# Designing a minibinder for sulfhydryl oxidase 347L

The target is the putative FAD-linked sulfhydryl oxidase 347L from Iridoviridae, or possibly one domain of it. Its site is a largely helical surface, with loops, where aromatic side chains lie among polar ones.

Target sequence: MTDIDPHIWGPSFWSTYHLYASSYPIHPTPIIMDAARSFVKTIPFTLPCSSCTDHAFAYIKNIQKQDPDLISIVSSKMLFEKFFIDFHNSVNYRLGKPLLPESVARKKWRF

The 68-residue binder meets it with two helices and two strands.

Starting design: MEIEEIFEKVYEQAEENQKKYGVELSEEELRVFKLIMKAMEGNFKGDKVEFYYDKNGILQVEVIPKSQ

Predicted starting complex, target first:
Amino acid sequence: MTDIDPHIWGPSFWSTYHLYASSYPIHPTPIIMDAARSFVKTIPFTLPCSSCTDHAFAYIKNIQKQDPDLISIVSSKMLFEKFFIDFHNSVNYRLGKPLLPESVARKKWRF
Amino acid sequence: MEIEEIFEKVYEQAEENQKKYGVELSEEELRVFKLIMKAMEGNFKGDKVEFYYDKNGILQVEVIPKSQ
Repeated sequence: MTDIDPHIWGPSFWSTYHLYASSYPIHPTPIIMDAARSFVKTIPFTLPCSSCTDHAFAYIKNIQKQDPDLISIVSSKMLFEKFFIDFHNSVNYRLGKPLLPESVARKKWRF
Repeated sequence: MEIEEIFEKVYEQAEENQKKYGVELSEEELRVFKLIMKAMEGNFKGDKVEFYYDKNGILQVEVIPKSQ
């Protein structure tokens, strides 16, 4: 299985995740939170990179150990944005790329 | 590399990874997966992409082709 160069697809994929977080309501309804749970659980399957998939699945499973309903992620816009910032940094850490502090990342991903 | 090759690889890997991890996507998870892929394709093409919630609170994606 030949991996596609991340420089080709990565910027578009990350901007998609952060765009979704940016449109999340400050006070989500239960229906909105259910869609967010579904979004987060499907992230590993949207990535054209097998090691990225393995990392994403483990990352999310580890959160679910203490929070099966992902309440700490989907309960507010601030929490949802933070999840994606932290997830993005976890991938960059594995790849040896620069990490963005939360305040910098929130400014970068304002749409 | 063509956009079709990128997304064909995503779909192939998604199927294989569901087997690898013993995961079957629910009907709602499959719907949301399709919205994610629609948004990613739009963003990759350079189109304007918006996530929004319709009158029933259901997540939707609109892709607006860029004007030239």

All structures and binding outcomes here are computed, not measured. Each step mutates the best design so far and is compared with it. Residues belong to the binder unless marked as the target's.

## Step 1

Is it true that E16V, L25A and M37F would leave binding unaffected?

Prediction: No, binding would drop, so the mutations are discarded. Loop residue L25 rests against target F45, which the shorter alanine cannot reach. In helix 2, F37 touches target T46 as methionine did, and position 16 makes no lasting contact either way. Less nonpolar cover on target F45 is a plausible cause.

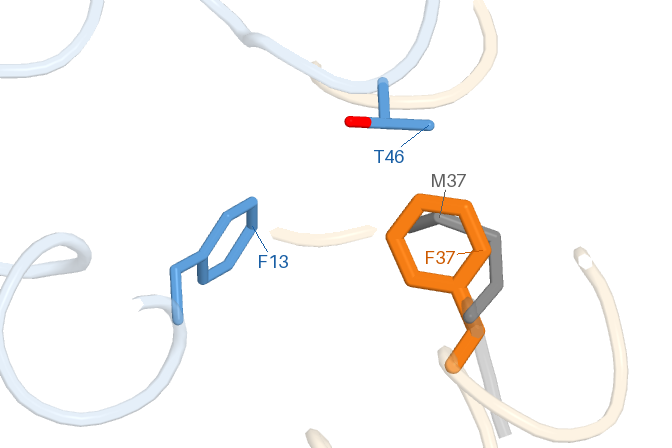
M37F near target F13 and T46, with the old side chain gray, the new one orange and target residues blue. Here and below, any dashes link polar atoms that lie close in one sampled model; the description keeps to bonds found in a majority of the models.

## Step 2

Would the K9R, N17D, F33L variant be preferred over the best design so far?

Prediction: No, neither binds better, and the starting design stays. In helix 1, R9 loses lysine's salt bridge to target D3 and its packing with target M1 and P48, while D17 adds a hydrogen bond to target T53. In helix 2, L33 keeps target T42 and T46 but lets go of target F45. These changes may be minor or may cancel.

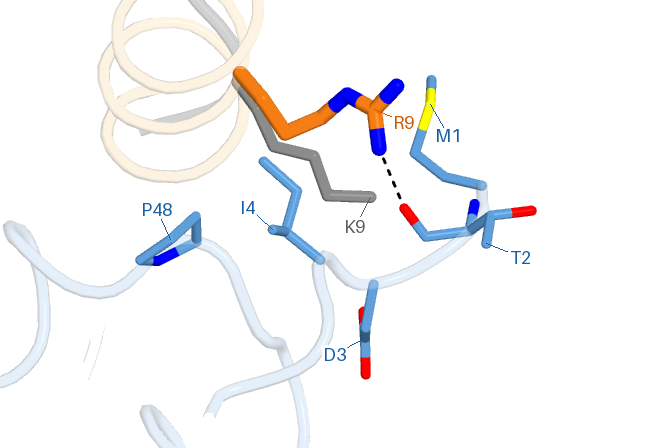
K9R beside target M1, T2, D3, I4 and P48.

## Step 3

Are E12K and F51W bad news for binding?

Prediction: No, the news is neutral, and neither is kept. Position 12 has no stable target contact with either charge. In strand 1, W51 retains phenylalanine's packing with target T16, L19, Y20 and F39 and hydrogen-bonds to the target T16 backbone. The larger ring seems to fit without benefit, perhaps because V49 loses target L19.

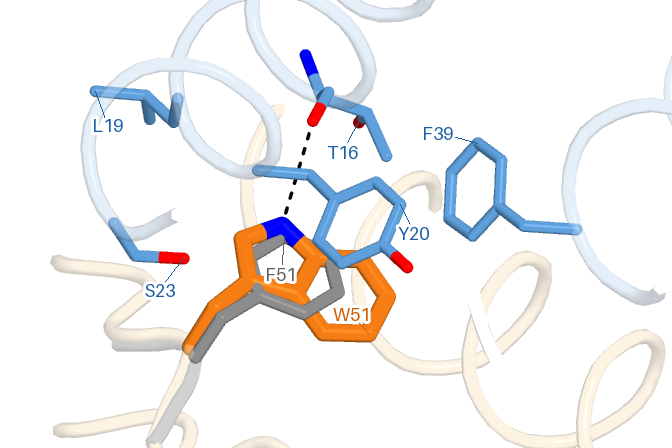
F51W among target T16, L19, Y20 and F39.

## Step 4

Do E28L and L59F impair binding?

Prediction: Yes, binding is impaired, and both are dropped. L28 in helix 2 packs against target D34 and S38, where glutamate only grazed the surface. F59 in strand 2 keeps leucine's partners, target Y20 and A35, but F51 loses target F39. The new ring may disturb nearby packing, or leucine may be a poor neighbor for the charged target D34.

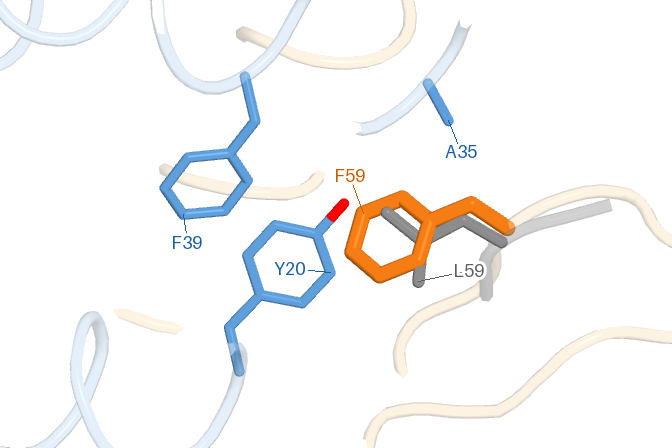
L59F near target Y20, A35 and F39.

## Step 5

Will the target be bound less tightly after Y21H and L59N?

Prediction: Yes, less tightly, so the starting design stands. In helix 1, H21 still touches target F57 but loses tyrosine's hydrogen bond and packing with target D54. N59 hydrogen-bonds to target Y20 but leaves target A35, and F51 again loses target F39. Both new side chains are more polar, which may suit these aromatic surroundings poorly.

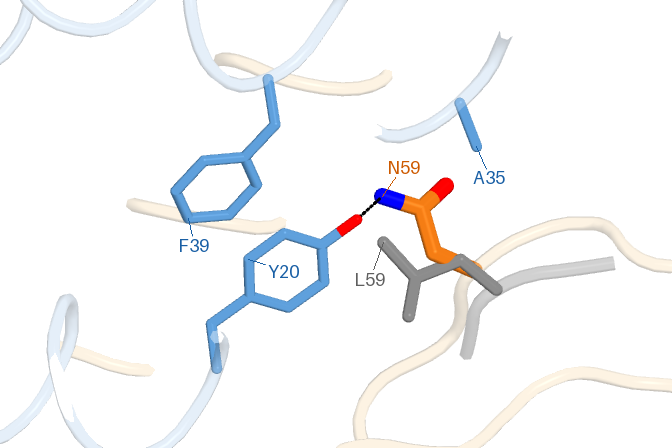
L59N near target Y20, A35 and F39.

## Step 6

Is the M1N, N56S variant a weaker or stronger partner for the target?

Prediction: Apparently neither, and it is set aside. N1 gives up methionine's contact with target I4, while loop position 56 only brushes target I31 before and after. Both positions seem peripheral.

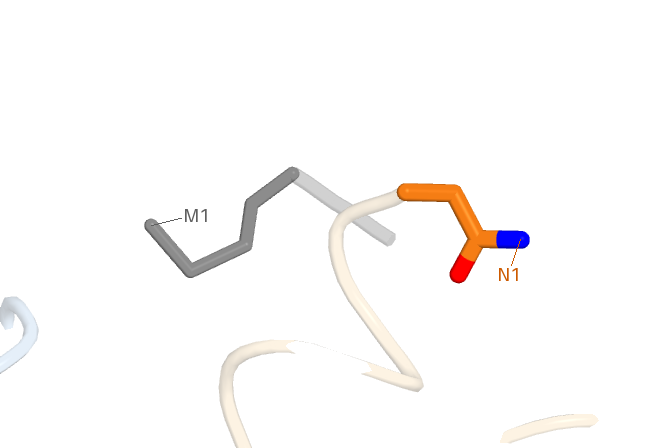
M1N, with the old binder laid onto the new pose and no target residue close enough to draw.

## Step 7

Is it true that F7M and E29Q would leave binding unaffected?

Prediction: Yes, essentially unaffected, so neither is adopted. In helix 1, M7 loses the ring's contact with target F13. In helix 2, Q29 stays against target S38 and replaces packing on target T42 with a hydrogen bond. Neither the ring nor the charge appears essential here.

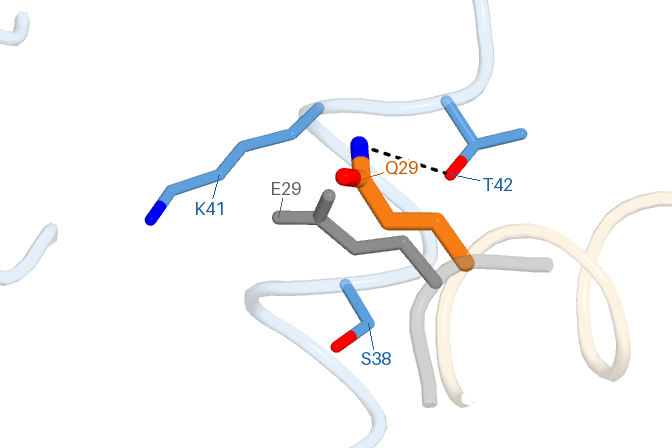
E29Q beside target S38, K41 and T42.

## Step 8

Would the F7L, V10P variant be preferred over the best design so far?

Prediction: No, they bind about equally, and the starting design remains. L7 and P10 both lose target F13, and P10 also loses target P48 while keeping target T46. Proline usually strains a helix, but I6 now reaches target W9 and F13, which may compensate.

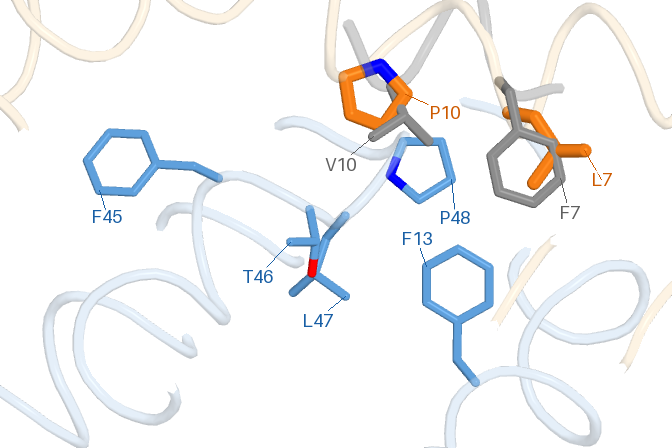
V10P and F7L near target F13, T46 and P48.

## Step 9

Do E16K, K20Y and Y21V spell trouble for binding?

Prediction: Yes, binding suffers, and all are rejected. In helix 1, Y20 cannot replace lysine's salt bridge to target D54. The short V21 also loses target D54 and hardly reaches target F57, while position 16 still has no firm contact. This end of the helix probably loses too much of its hold.

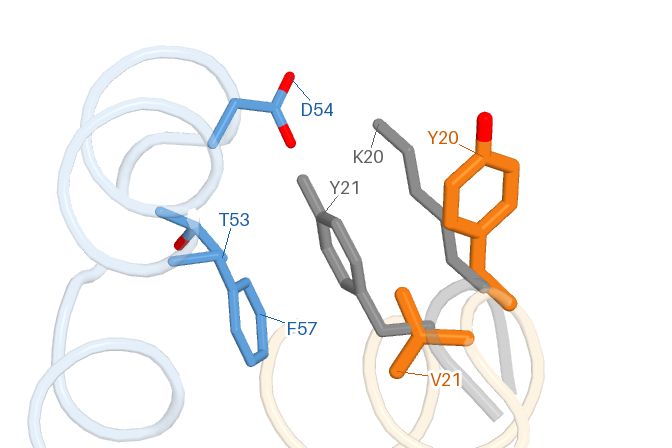
Y21V and K20Y facing target T53, D54 and F57.

## Step 10

Do Y21L and M40Q impair binding?

Prediction: No, they improve it greatly, and this becomes the best design so far. L21 gives up target D54 but packs against both target F45 and F57, which neither histidine nor valine managed. In helix 2, Q40 keeps methionine's packing with target F13, T16 and Y17, and adds hydrogen bonds to target Y17 and to the side chain and backbone of target T46.

Leucine plausibly suits the pair of rings, while glutamine's amide satisfies polar groups that methionine merely covered. Because the mutations arrive together, neither can take the credit alone.

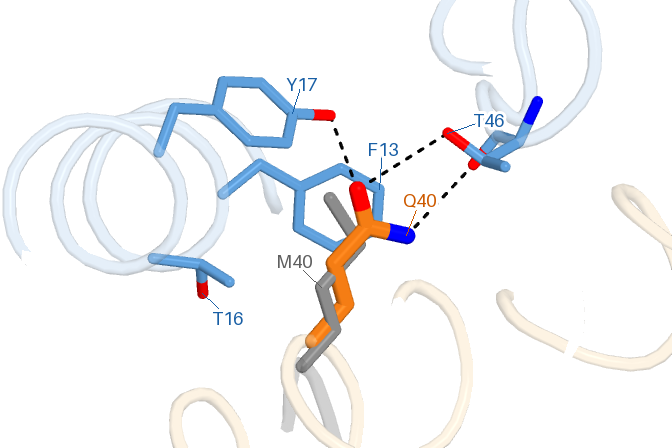
M40Q among target F13, T16, Y17 and T46.

## Step 11

Will the target be bound less tightly after K9V, A14S and F44L?

Prediction: No, more tightly, and all three are carried forward. V9 keeps target I4 and P48 but drops lysine's contacts with target M1 and T2. In helix 1, A14 only skimmed target F45, whereas S14 packs against it and hydrogen-bonds to its backbone. In helix 2, L44 retains target S12 but loses target I8 and W9. Serine's new bond may help, as may valine's nonpolar fit.

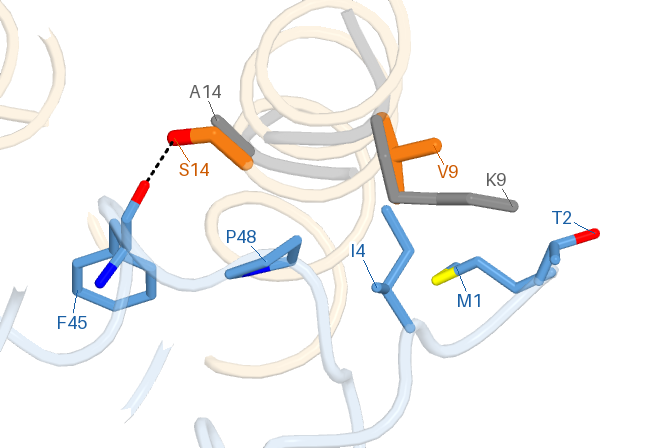
K9V and A14S near target I4, F45 and P48.

## Step 12

Is the Q13E, E16F, Y53L variant a weaker or stronger partner?

Prediction: Apparently neither, so the step 11 design stays. In helix 1, E13 keeps hydrogen bonds to the backbone of target C49 and S50, but loses those to target T2 and D3 and brings like charge near the latter. F16 gains packing on target M1, perhaps offsetting this. In strand 1, L53 keeps target I32 but loses target P25.

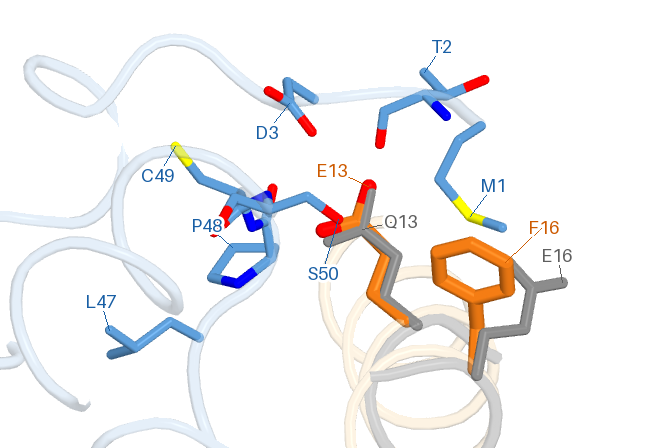
Q13E and E16F near target M1, D3, C49 and S50.

## Step 13

Is it true that F33W, I36H and F51W would leave binding unaffected?

Prediction: No, binding would drop, and the set is discarded. W33 trades target T46 for target T42 and a hydrogen bond to the target F45 backbone. In helix 2, H36 adds target Y17 and I43 to isoleucine's contacts, while Q40 loses its hydrogen bond to target Y17. W51 behaves as in the neutral step 3, so suspicion falls on crowding around helix 2.

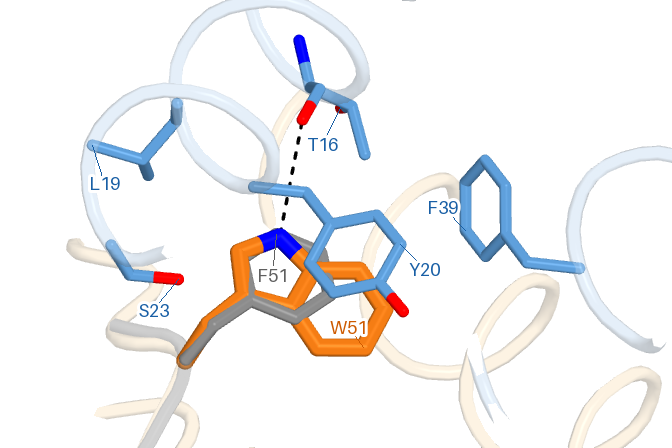
F51W among target T16, L19, Y20 and F39.

## Step 14

Would the V10F, G57A variant be preferred over the best design so far?

Prediction: No, the step 11 design binds better and is retained. F10 keeps target P48 but leaves target T46 and L47 for target I4, W9 and F13. Both I6 and V9 lose target P48, suggesting that the ring displaces its neighbors. In strand 2, position 57 only grazes target I31 and I32 either way.

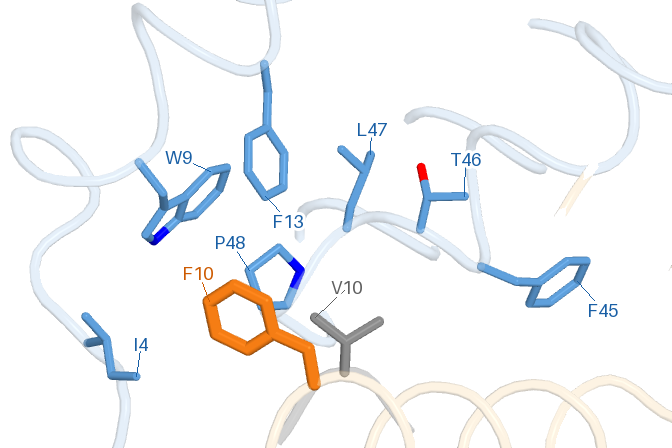
V10F near target I4, W9, F13, T46, L47 and P48.

## Step 15

Are E16Q, F33M and I36T bad news for binding?

Prediction: No, they are neutral, and none is kept. Q16 settles against target M1, and flexible M33 keeps target F45 and T46 while adding target T42. T36, branched like isoleucine, preserves packing with target F39 and T46. Q40 loses its bond to the target T46 backbone, though the added packing may make up for it.

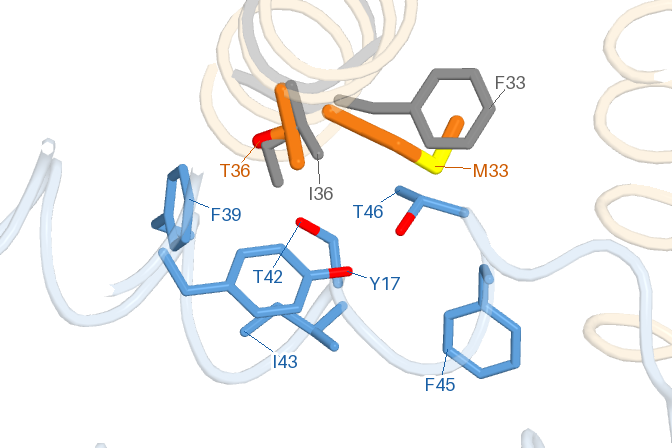
I36T and F33M near target F39, T42, F45 and T46.

## Step 16

Do F7L, K20R and Y53F impair binding?

Prediction: No, binding is left intact, and the best design so far is unchanged. L7 again loses target F13. R20 preserves the salt bridge to target D54, and F53 packs against target P25 and I32 as tyrosine did. Either positive side chain seems to serve at 20, and the hydroxyl at 53 looks dispensable.

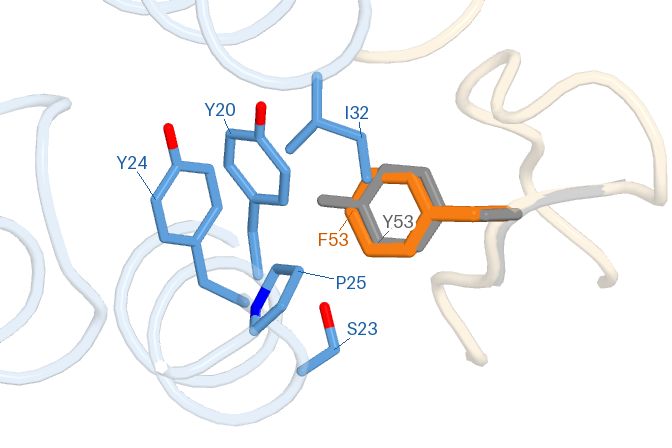
Y53F near target Y20, P25 and I32.

## Step 17

Will the target be bound less tightly after S14Y, E29G and I36T?

Prediction: Yes, less tightly, so these are dropped. Y14 touches target F45 but loses serine's bond to its backbone. G29 gives up packing on target S38 and T42 and a salt bridge to target K41, and glycine may also loosen helix 2. T36 keeps its contacts and was tolerated in step 15, making the other two likelier causes.

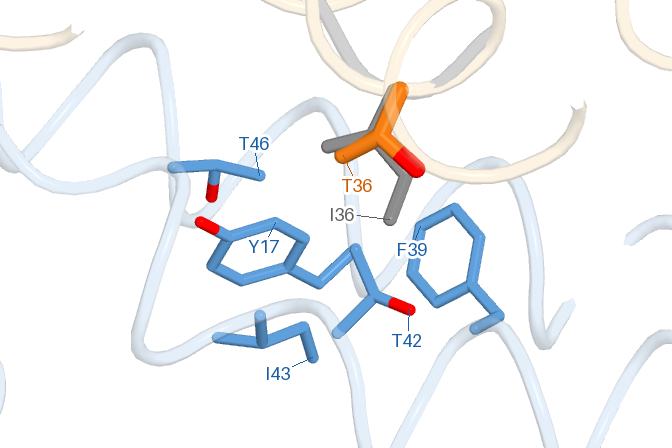
I36T near target Y17, F39 and T46.

## Step 18

Is the V10A, Q18M, Q40R variant a weaker or stronger partner?

Prediction: Much weaker, it appears, and it is rejected. A10 keeps target P48 but loses target T46 and L47. In helix 1, M18 touches target F45 as glutamine did, while S14 loses its hydrogen bond there. R40 retains glutamine's partners, so contacts alone hardly explain so large a drop. A partly buried charge at 40 or a gap at 10 could contribute.

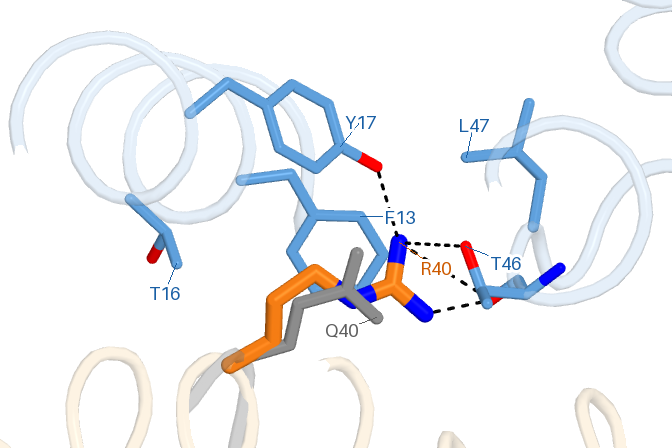
Q40R among target F13, T16, Y17 and T46.

## The final design

The best design overall comes from step 11 and carries K9V, A14S, Y21L, M40Q and F44L. It is predicted to bind far better than the start, with a confidently modelled interface.

Final sequence: MEIEEIFEVVYEQSEENQKKLGVELSEEELRVFKLIMKAQEGNLKGDKVEFYYDKNGILQVEVIPKSQ

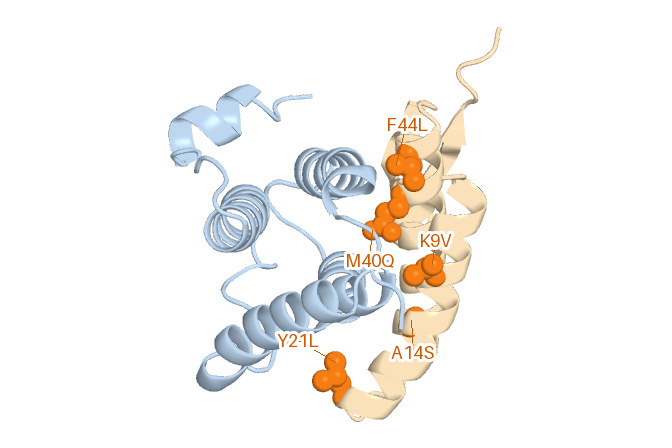
The final complex, with the target pale blue, the binder pale orange and side chains that differ from the start as orange spheres.

## What does this target want from a binder?

The predictions favor nonpolar packing with well-placed, uncharged hydrogen-bonding groups, although every inference rests on combined mutations. Target F45 and T46 lie at the center. The favored arrangement puts leucine at 21 against target F45 and F57, serine at 14 by the target F45 backbone, and glutamine at 40 bonding to target Y17 and T46.

Around these, the predictions favor valines at 9 and 10 by target P48, lysine or arginine at 20 for target D54, and glutamate or glutamine at 29. They favor a hydrophobic residue no larger than phenylalanine at 33, a branched one at 36, and an aromatic at 51 with leucine at 59 against target Y20. Positions 1, 7, 12, 53 and 56 appear tolerant.

Predicted losses argue for avoiding large rings at 10, 14 and 59, histidine at 21 or 36, asparagine at 59 and arginine at 40. They also caution against cutting positions 10, 21, 25 and 29 back to side chains too short to reach their partners.